# Reading an antibody interface with a thioredoxin-domain protein

The starting design is an antibody Fv that sits across several loops and the start of a helix on its target, a thioredoxin domain-containing protein from unclassified Acidobacteriota.

Starting design: VH: QVQLVESGAEVKKPGSSVKVSCKASGGIYALYFASWVRQAPGRGLEWMGRFSHVFGTTNYAQNFPGRVTITADKSTSTVYMELRSLTSDDTAVYYCARLKGMIEMDVWGQGTMVTVSS VL: AIRMTQSPSTLSASVGDRVTITCRASQTIDDFLAWYQQKPGKAPKLLIYDASSLQSGVPSRFSGSGSGTEFTLTISSLQPDDFATYYCQQTDINYPSTFGQGTRLEIK

Target: MAAGEIGSRLPDFSVNDLRGNALSSANFRGKVVLIDFWATWCQPCKKEMPGYQKLADTYGPRGLVVIGFKFDNMPDTEDPLQFAKSIGVHYPLAVATEDVRQRFGGIEGLPTTMIYDRDGILRTKVIGFEYAEKIEQALKPLL

Co-folded model of the target and the binder:
Amino acid sequence: MAAGEIGSRLPDFSVNDLRGNALSSANFRGKVVLIDFWATWCQPCKKEMPGYQKLADTYGPRGLVVIGFKFDNMPDTEDPLQFAKSIGVHYPLAVATEDVRQRFGGIEGLPTTMIYDRDGILRTKVIGFEYAEKIEQALKPLL
Amino acid sequence: QVQLVESGAEVKKPGSSVKVSCKASGGIYALYFASWVRQAPGRGLEWMGRFSHVFGTTNYAQNFPGRVTITADKSTSTVYMELRSLTSDDTAVYYCARLKGMIEMDVWGQGTMVTVSS
Amino acid sequence: AIRMTQSPSTLSASVGDRVTITCRASQTIDDFLAWYQQKPGKAPKLLIYDASSLQSGVPSRFSGSGSGTEFTLTISSLQPDDFATYYCQQTDINYPSTFGQGTRLEIK
């Protein structure tokens, strides 16, 4: 399976998040992992992310991990941590460098949401804005 | 201050094609996300499509199946719209616009009048 | 495609009047809606984005409201500069964008 296709594996990565904490794919073995690609200049991302914070709050105790990867291919329009604070998002956020984006098979648009099951297999990929309720429907069977 | 300058007015015959350019001033990356909108005389606005330089992708309105191509030239900060198989119904002013936040058209070109007549 | 319907098509009003223009979507678009003003011979100008957010440099007499399928643009006290045609646009990036047919605001 090519990276970023349904059935592909969660790629290996080891990065620091925007707060300086280590964020490694190895730490998510046995978890359902929601990856969200975003940017400070992406208005639809800004609308989507608060719903993902609610999913993290609700399902974190049941093994959901939510991670945001911010595109670095254009200058930020505001400080990324201030952006997150303004919309109440505190799940881990890291930079989606070109290397990270390629490990996920290349990202064709924003927002992009990827849900990996507990075996690290990609089960859902959504390109574009999506309501958190529909994402919830996709991730609940995996928990 | 970003300004968008479009190419000059054109008169075309039915069956031909037109290619309108839109050049950004004041910034190389002003057209990272751009859209084309047309307006026939006395009529409303009609969205034609958008271009994302960031992702190298385009999205087109369904009203122009196979007739519209939107392209860009990074080195000249220019976006193009080509409309093929012209009819008199394509007589309109063609606007380019920059998309703020990927969605809102906050800066517009001055418009390019395209007249299609035999 | 998501159909956007504006009402009224033409509105006559006097300086100082409060006016309201409505826009209805054929399906829910949440708050993915923009309002534009266009004067004859000119490109449109963005007034409102995200249904209710005022674009920088737009006078505070303009306001927008609504979500889902019904939206309004309100001008609280008309000025001479406000006589123009107004368009709504659905801006959900998951769909091809569409405009309402326009509302012409005329001097009474």

Numbering is sequential along each chain, not by an antibody scheme. Binder residues are marked VH or VL, and unmarked residues belong to the target. VH covers the largely hydrophobic loop residues W41, F71, M74 and L110, while VL meets K47, F129 and Y131. Both chains reach Q43 and P44 in the helix.

Structures and outcomes are computed, not measured, and reflect how a prediction model rates each interface. Each mutant is built from and compared with the reference, the best design so far.

## 1. VH position 32

VH Y32, in CDR-H1, rests against M74. What follows from Y to D at position 32?

The mutant ranks about level, and the reference stays. Aspartate only grazes M74, but VH Y29 now meets that methionine and may compensate.

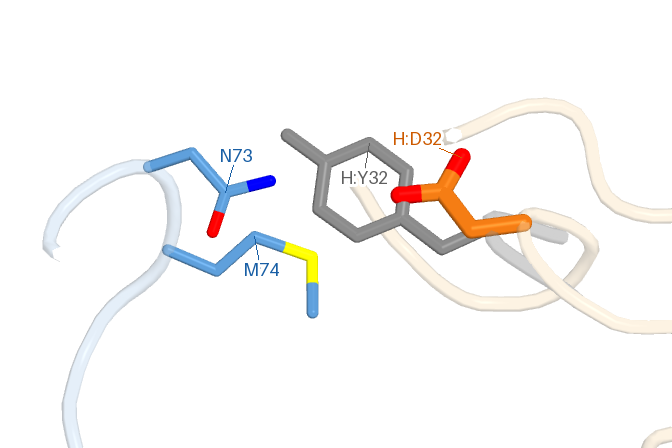
VH Y to D at position 32, with the old side chain gray, the new one orange, and target N73 and M74 blue. These views use one predicted model apiece and draw its polar contacts as dashes; the text goes by what most predictions agree on, which may be fewer bonds.

## 2. VH position 103

VH I103, in CDR-H3, lies against Q43 and P44. How does I to E at position 103 fare?

It ranks far lower and is dropped. The model cannot place this binder reliably, so its contacts are unknown. Burying a charge against proline is plausibly costly.

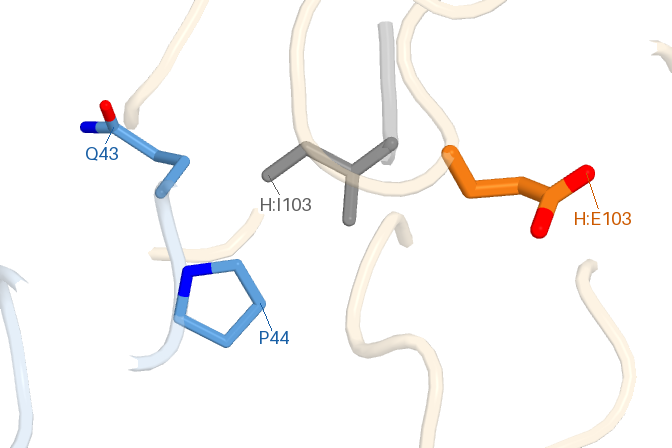
VH I to E at position 103, overlaid on the earlier pose beside Q43 and P44.

## 3. VH position 33

VH F33, in CDR-H1, contacts W41. What does F to V at position 33 do?

It underperforms badly in silico and is discarded. No dependable pose emerges, but valine is probably too short to cover tryptophan as an aromatic ring can.

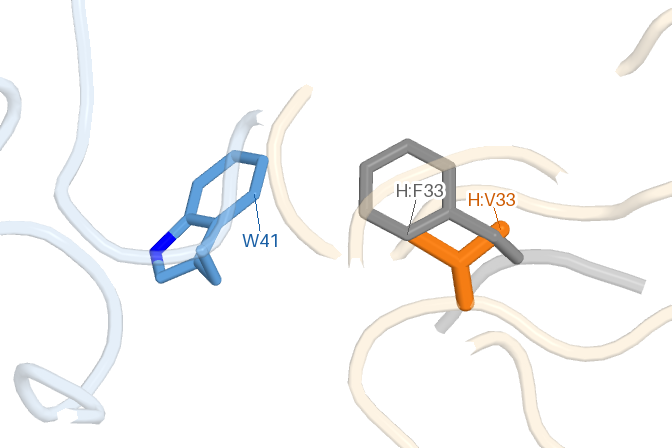
VH F to V at position 33, with W41.

## 4. VL position 30

VL D30, in CDR-L1, touches Y131. How does D to A at position 30 compare?

It comes out ahead in the prediction and becomes the reference. Alanine keeps the contact and adds a backbone hydrogen bond to Y131, while VH Y29 reaches M74. A small, uncharged side chain may let the loop settle against the tyrosine.

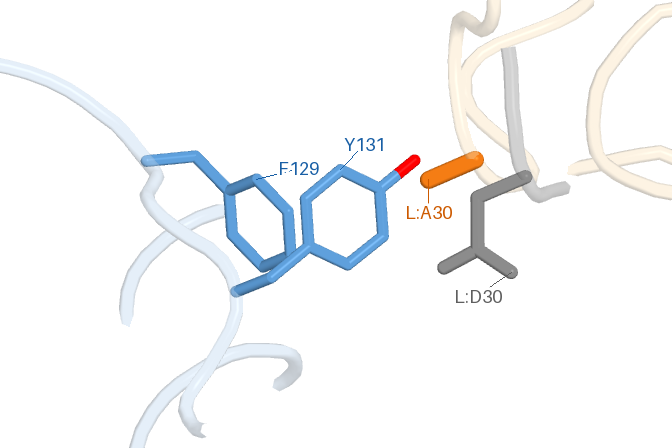
VL D to A at position 30, near F129 and Y131.

## 5. VH position 33

In this reference, VH F33 touches both W41 and M74. What about F to Y at position 33?

The mutant is inferior by the score, so phenylalanine stays. Tyrosine retains W41 but loses M74, and its hydroxyl may suit these nonpolar surroundings poorly. Taken with valine, this suggests that both size and polarity matter.

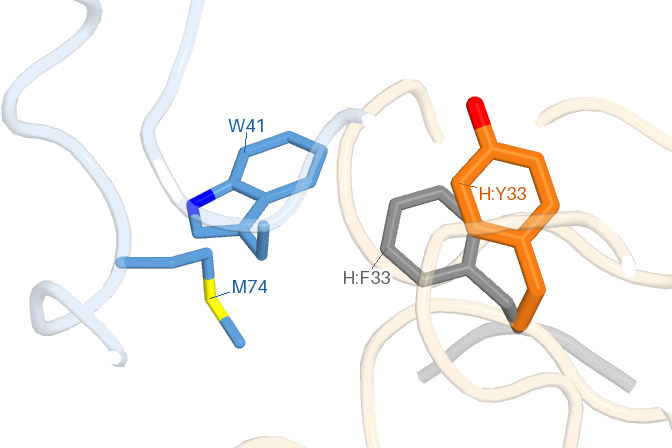
VH F to Y at position 33, beside W41 and M74.

## 6. VL position 92

VL D92, in CDR-L3, has no consistent partner on the target. What comes of D to H at position 92?

It outperforms the reference by a wide margin in silico and takes its place. Histidine lies against F129, which VL I93 now touches too. VH V54 gains contact with M74, while VL D50 loses its packing against K47. A ring probably suits the aromatic F129 better than a carboxylate does.

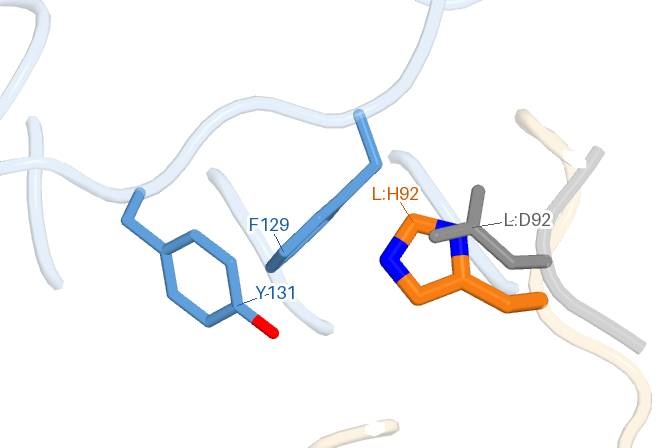
VL D to H at position 92, with F129 and Y131.

## 7. VH position 101

VH G101, in CDR-H3, forms a backbone-to-backbone hydrogen bond with Q43. What is the effect of G to E at position 101?

The prediction is essentially a tie, and glycine stays. Glutamate preserves the bond, touches W41 and Q43, and forms a salt bridge with K46. However, it lies near the negative E78, and VL I93 loses F129, so gains and costs may cancel.

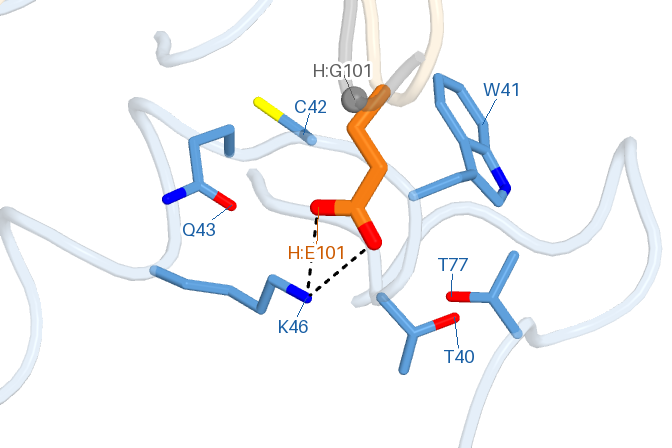
VH G to E at position 101, among W41, Q43, K46 and their neighbours.

## 8. VL position 32

VL F32, in CDR-L1, spans P44, K47 and F129. Where does F to Q at position 32 rank?

It ranks lower and is set aside. Glutamine keeps P44 and F129 but loses K47. Contacts also shift across VH, with new ones to N73, P75 and E108, while VH Y29 leaves M74 and P75 and VH G101 loses its bond to Q43. The ring may help orient the whole Fv.

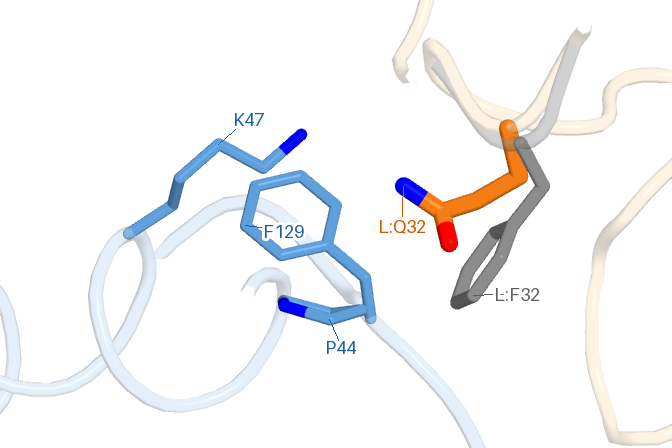
VL F to Q at position 32, with the old binder overlaid on the new pose near P44, K47 and F129.

## 9. VH position 103

VH I103 still meets Q43 and P44. How does I to N at position 103 perform?

It comes out far behind in the prediction and is not kept. Asparagine makes no lasting contact, although VH M102 now touches P44. Since neutral asparagine and charged glutamate both fare poorly, lost hydrophobic packing is the likely common cause.

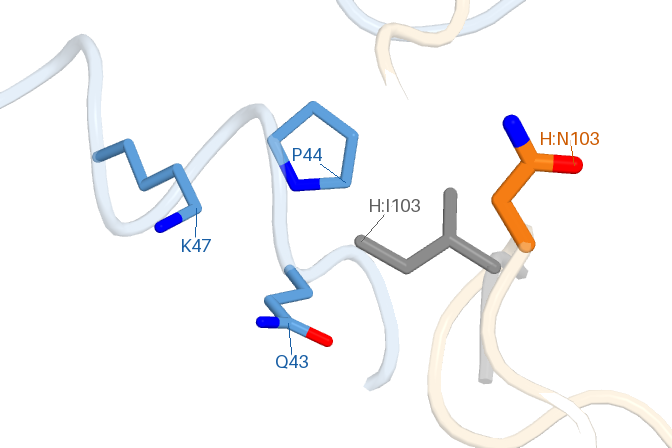
VH I to N at position 103, with Q43, P44 and K47.

## 10. VL position 93

VL I93, in CDR-L3, bridges P44 and F129. What happens with I to T at position 93?

The mutant underperforms in silico, leaving the reference unchanged. Threonine reaches only P44, and VH M102 trades L110 for P44. The smaller, more polar side chain seems unable to fill the space.

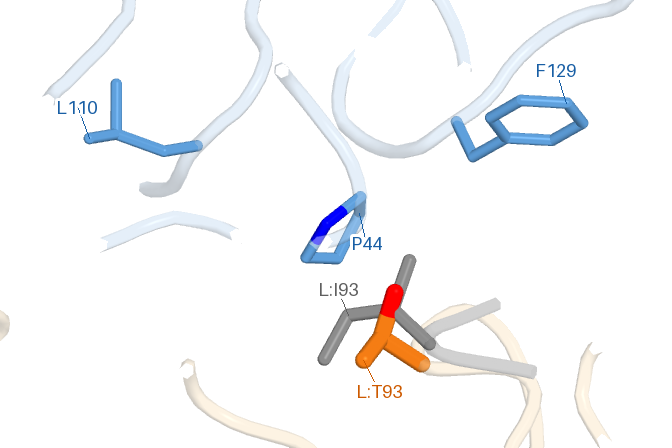
VL I to T at position 93, near P44, L110 and F129.

## 11. VL position 93

With VL I93 again touching P44 and F129, what does I to L at position 93 bring?

It ranks lower, and isoleucine stays. Leucine keeps P44 but loses F129, though VL D50 regains its packing against K47. Leucine matches isoleucine in size and character, so shape probably matters here.

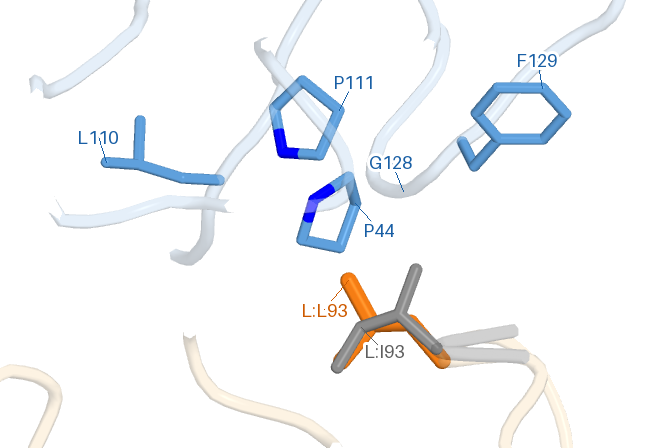
VL I to L at position 93, amid P44, L110, P111, G128 and F129.

## 12. VH position 32

VH Y32 leans on M74. How does Y to Q at position 32 turn out?

It is comparable by the score and is not adopted. Glutamine maintains the M74 contact. Together with the aspartate result, this suggests the ring is dispensable.

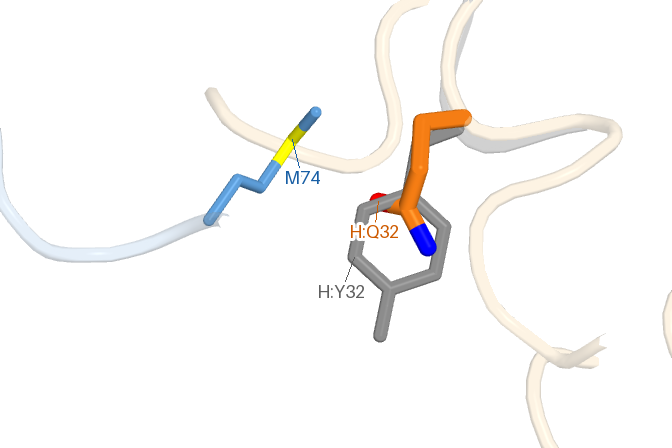
VH Y to Q at position 32, beside M74.

## 13. VH position 57

VH T57, in CDR-H2, just brushes E108. What results from T to K at position 57?

It ranks about even, so threonine stays. Lysine lies along E108 and forms a salt bridge with it. The pairing may only repay the cost of shedding water and restraining a flexible side chain.

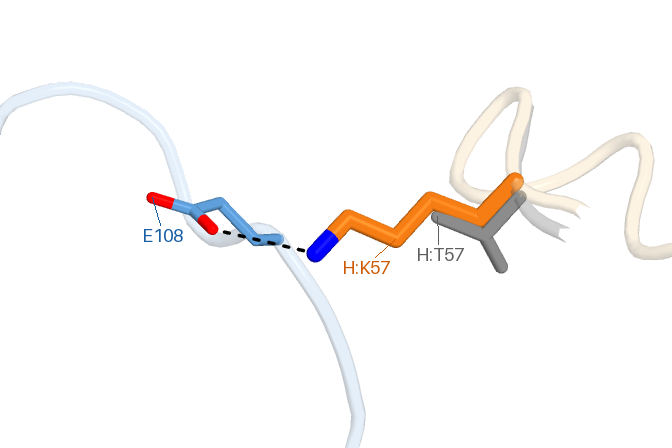
VH T to K at position 57, with E108.

## 14. VL position 92

VL H92 sits against F129. How does H to F at position 92 compare?

It comes out roughly level in the prediction, and histidine stays. Phenylalanine also meets F129. VL T28 gains a hydrogen bond to Y131 and VL D50 presses against K47, but VL I93 loses F129. Either ring appears to serve, though removing aspartate's charge may also explain part of the earlier gain.

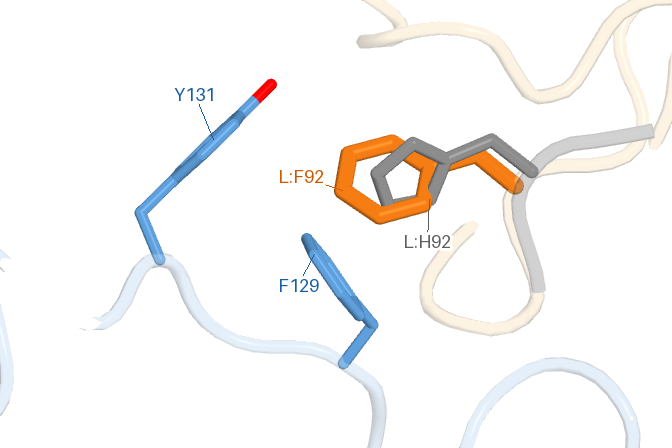
VL H to F at position 92, near F129 and Y131.

## What the target asks of a binder

The best design carries two VL replacements, D to A at position 30 and D to H at position 92. It ranks far higher than the start and has a confidently predicted interface.

Its sequence: VH: QVQLVESGAEVKKPGSSVKVSCKASGGIYALYFASWVRQAPGRGLEWMGRFSHVFGTTNYAQNFPGRVTITADKSTSTVYMELRSLTSDDTAVYYCARLKGMIEMDVWGQGTMVTVSS VL: AIRMTQSPSTLSASVGDRVTITCRASQTIADFLAWYQQKPGKAPKLLIYDASSLQSGVPSRFSGSGSGTEFTLTISSLQPDDFATYYCQQTHINYPSTFGQGTRLEIK

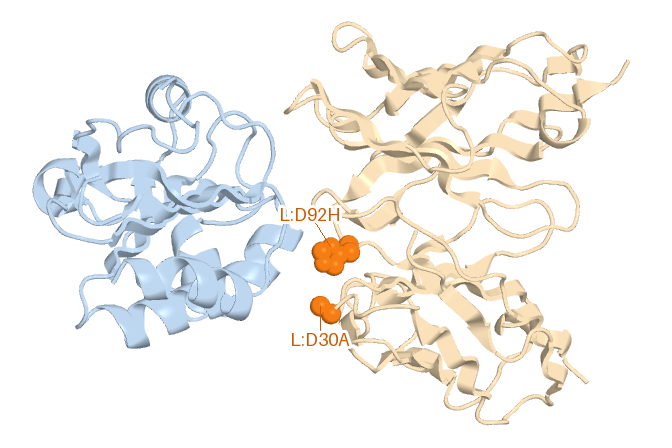
The whole final complex, with the target pale blue, the binder pale orange and the replaced side chains as orange spheres.

The predictions favor closely fitted hydrophobic side chains: VH F33 on W41, VH I103 on Q43 and P44, and VL F32 and VL I93 between P44 and F129. Near F129 and Y131, they prefer alanine at VL 30 and a ring at VL 92 to aspartate.

The modelled interface also includes VH F55 and VH M102 around L110, VL D31 and VL D50 paired with K47, and VL N94 bonded to the F129 backbone, though no mutant tests these.

VH 32 tolerates polar replacements, and added salt bridges from VH 57 or VH 101 bring no clear predicted gain. The predictions argue against making the central hydrophobic residues smaller or more polar, and even an extra hydroxyl at VH 33 or a shifted branch at VL 93 carries a cost.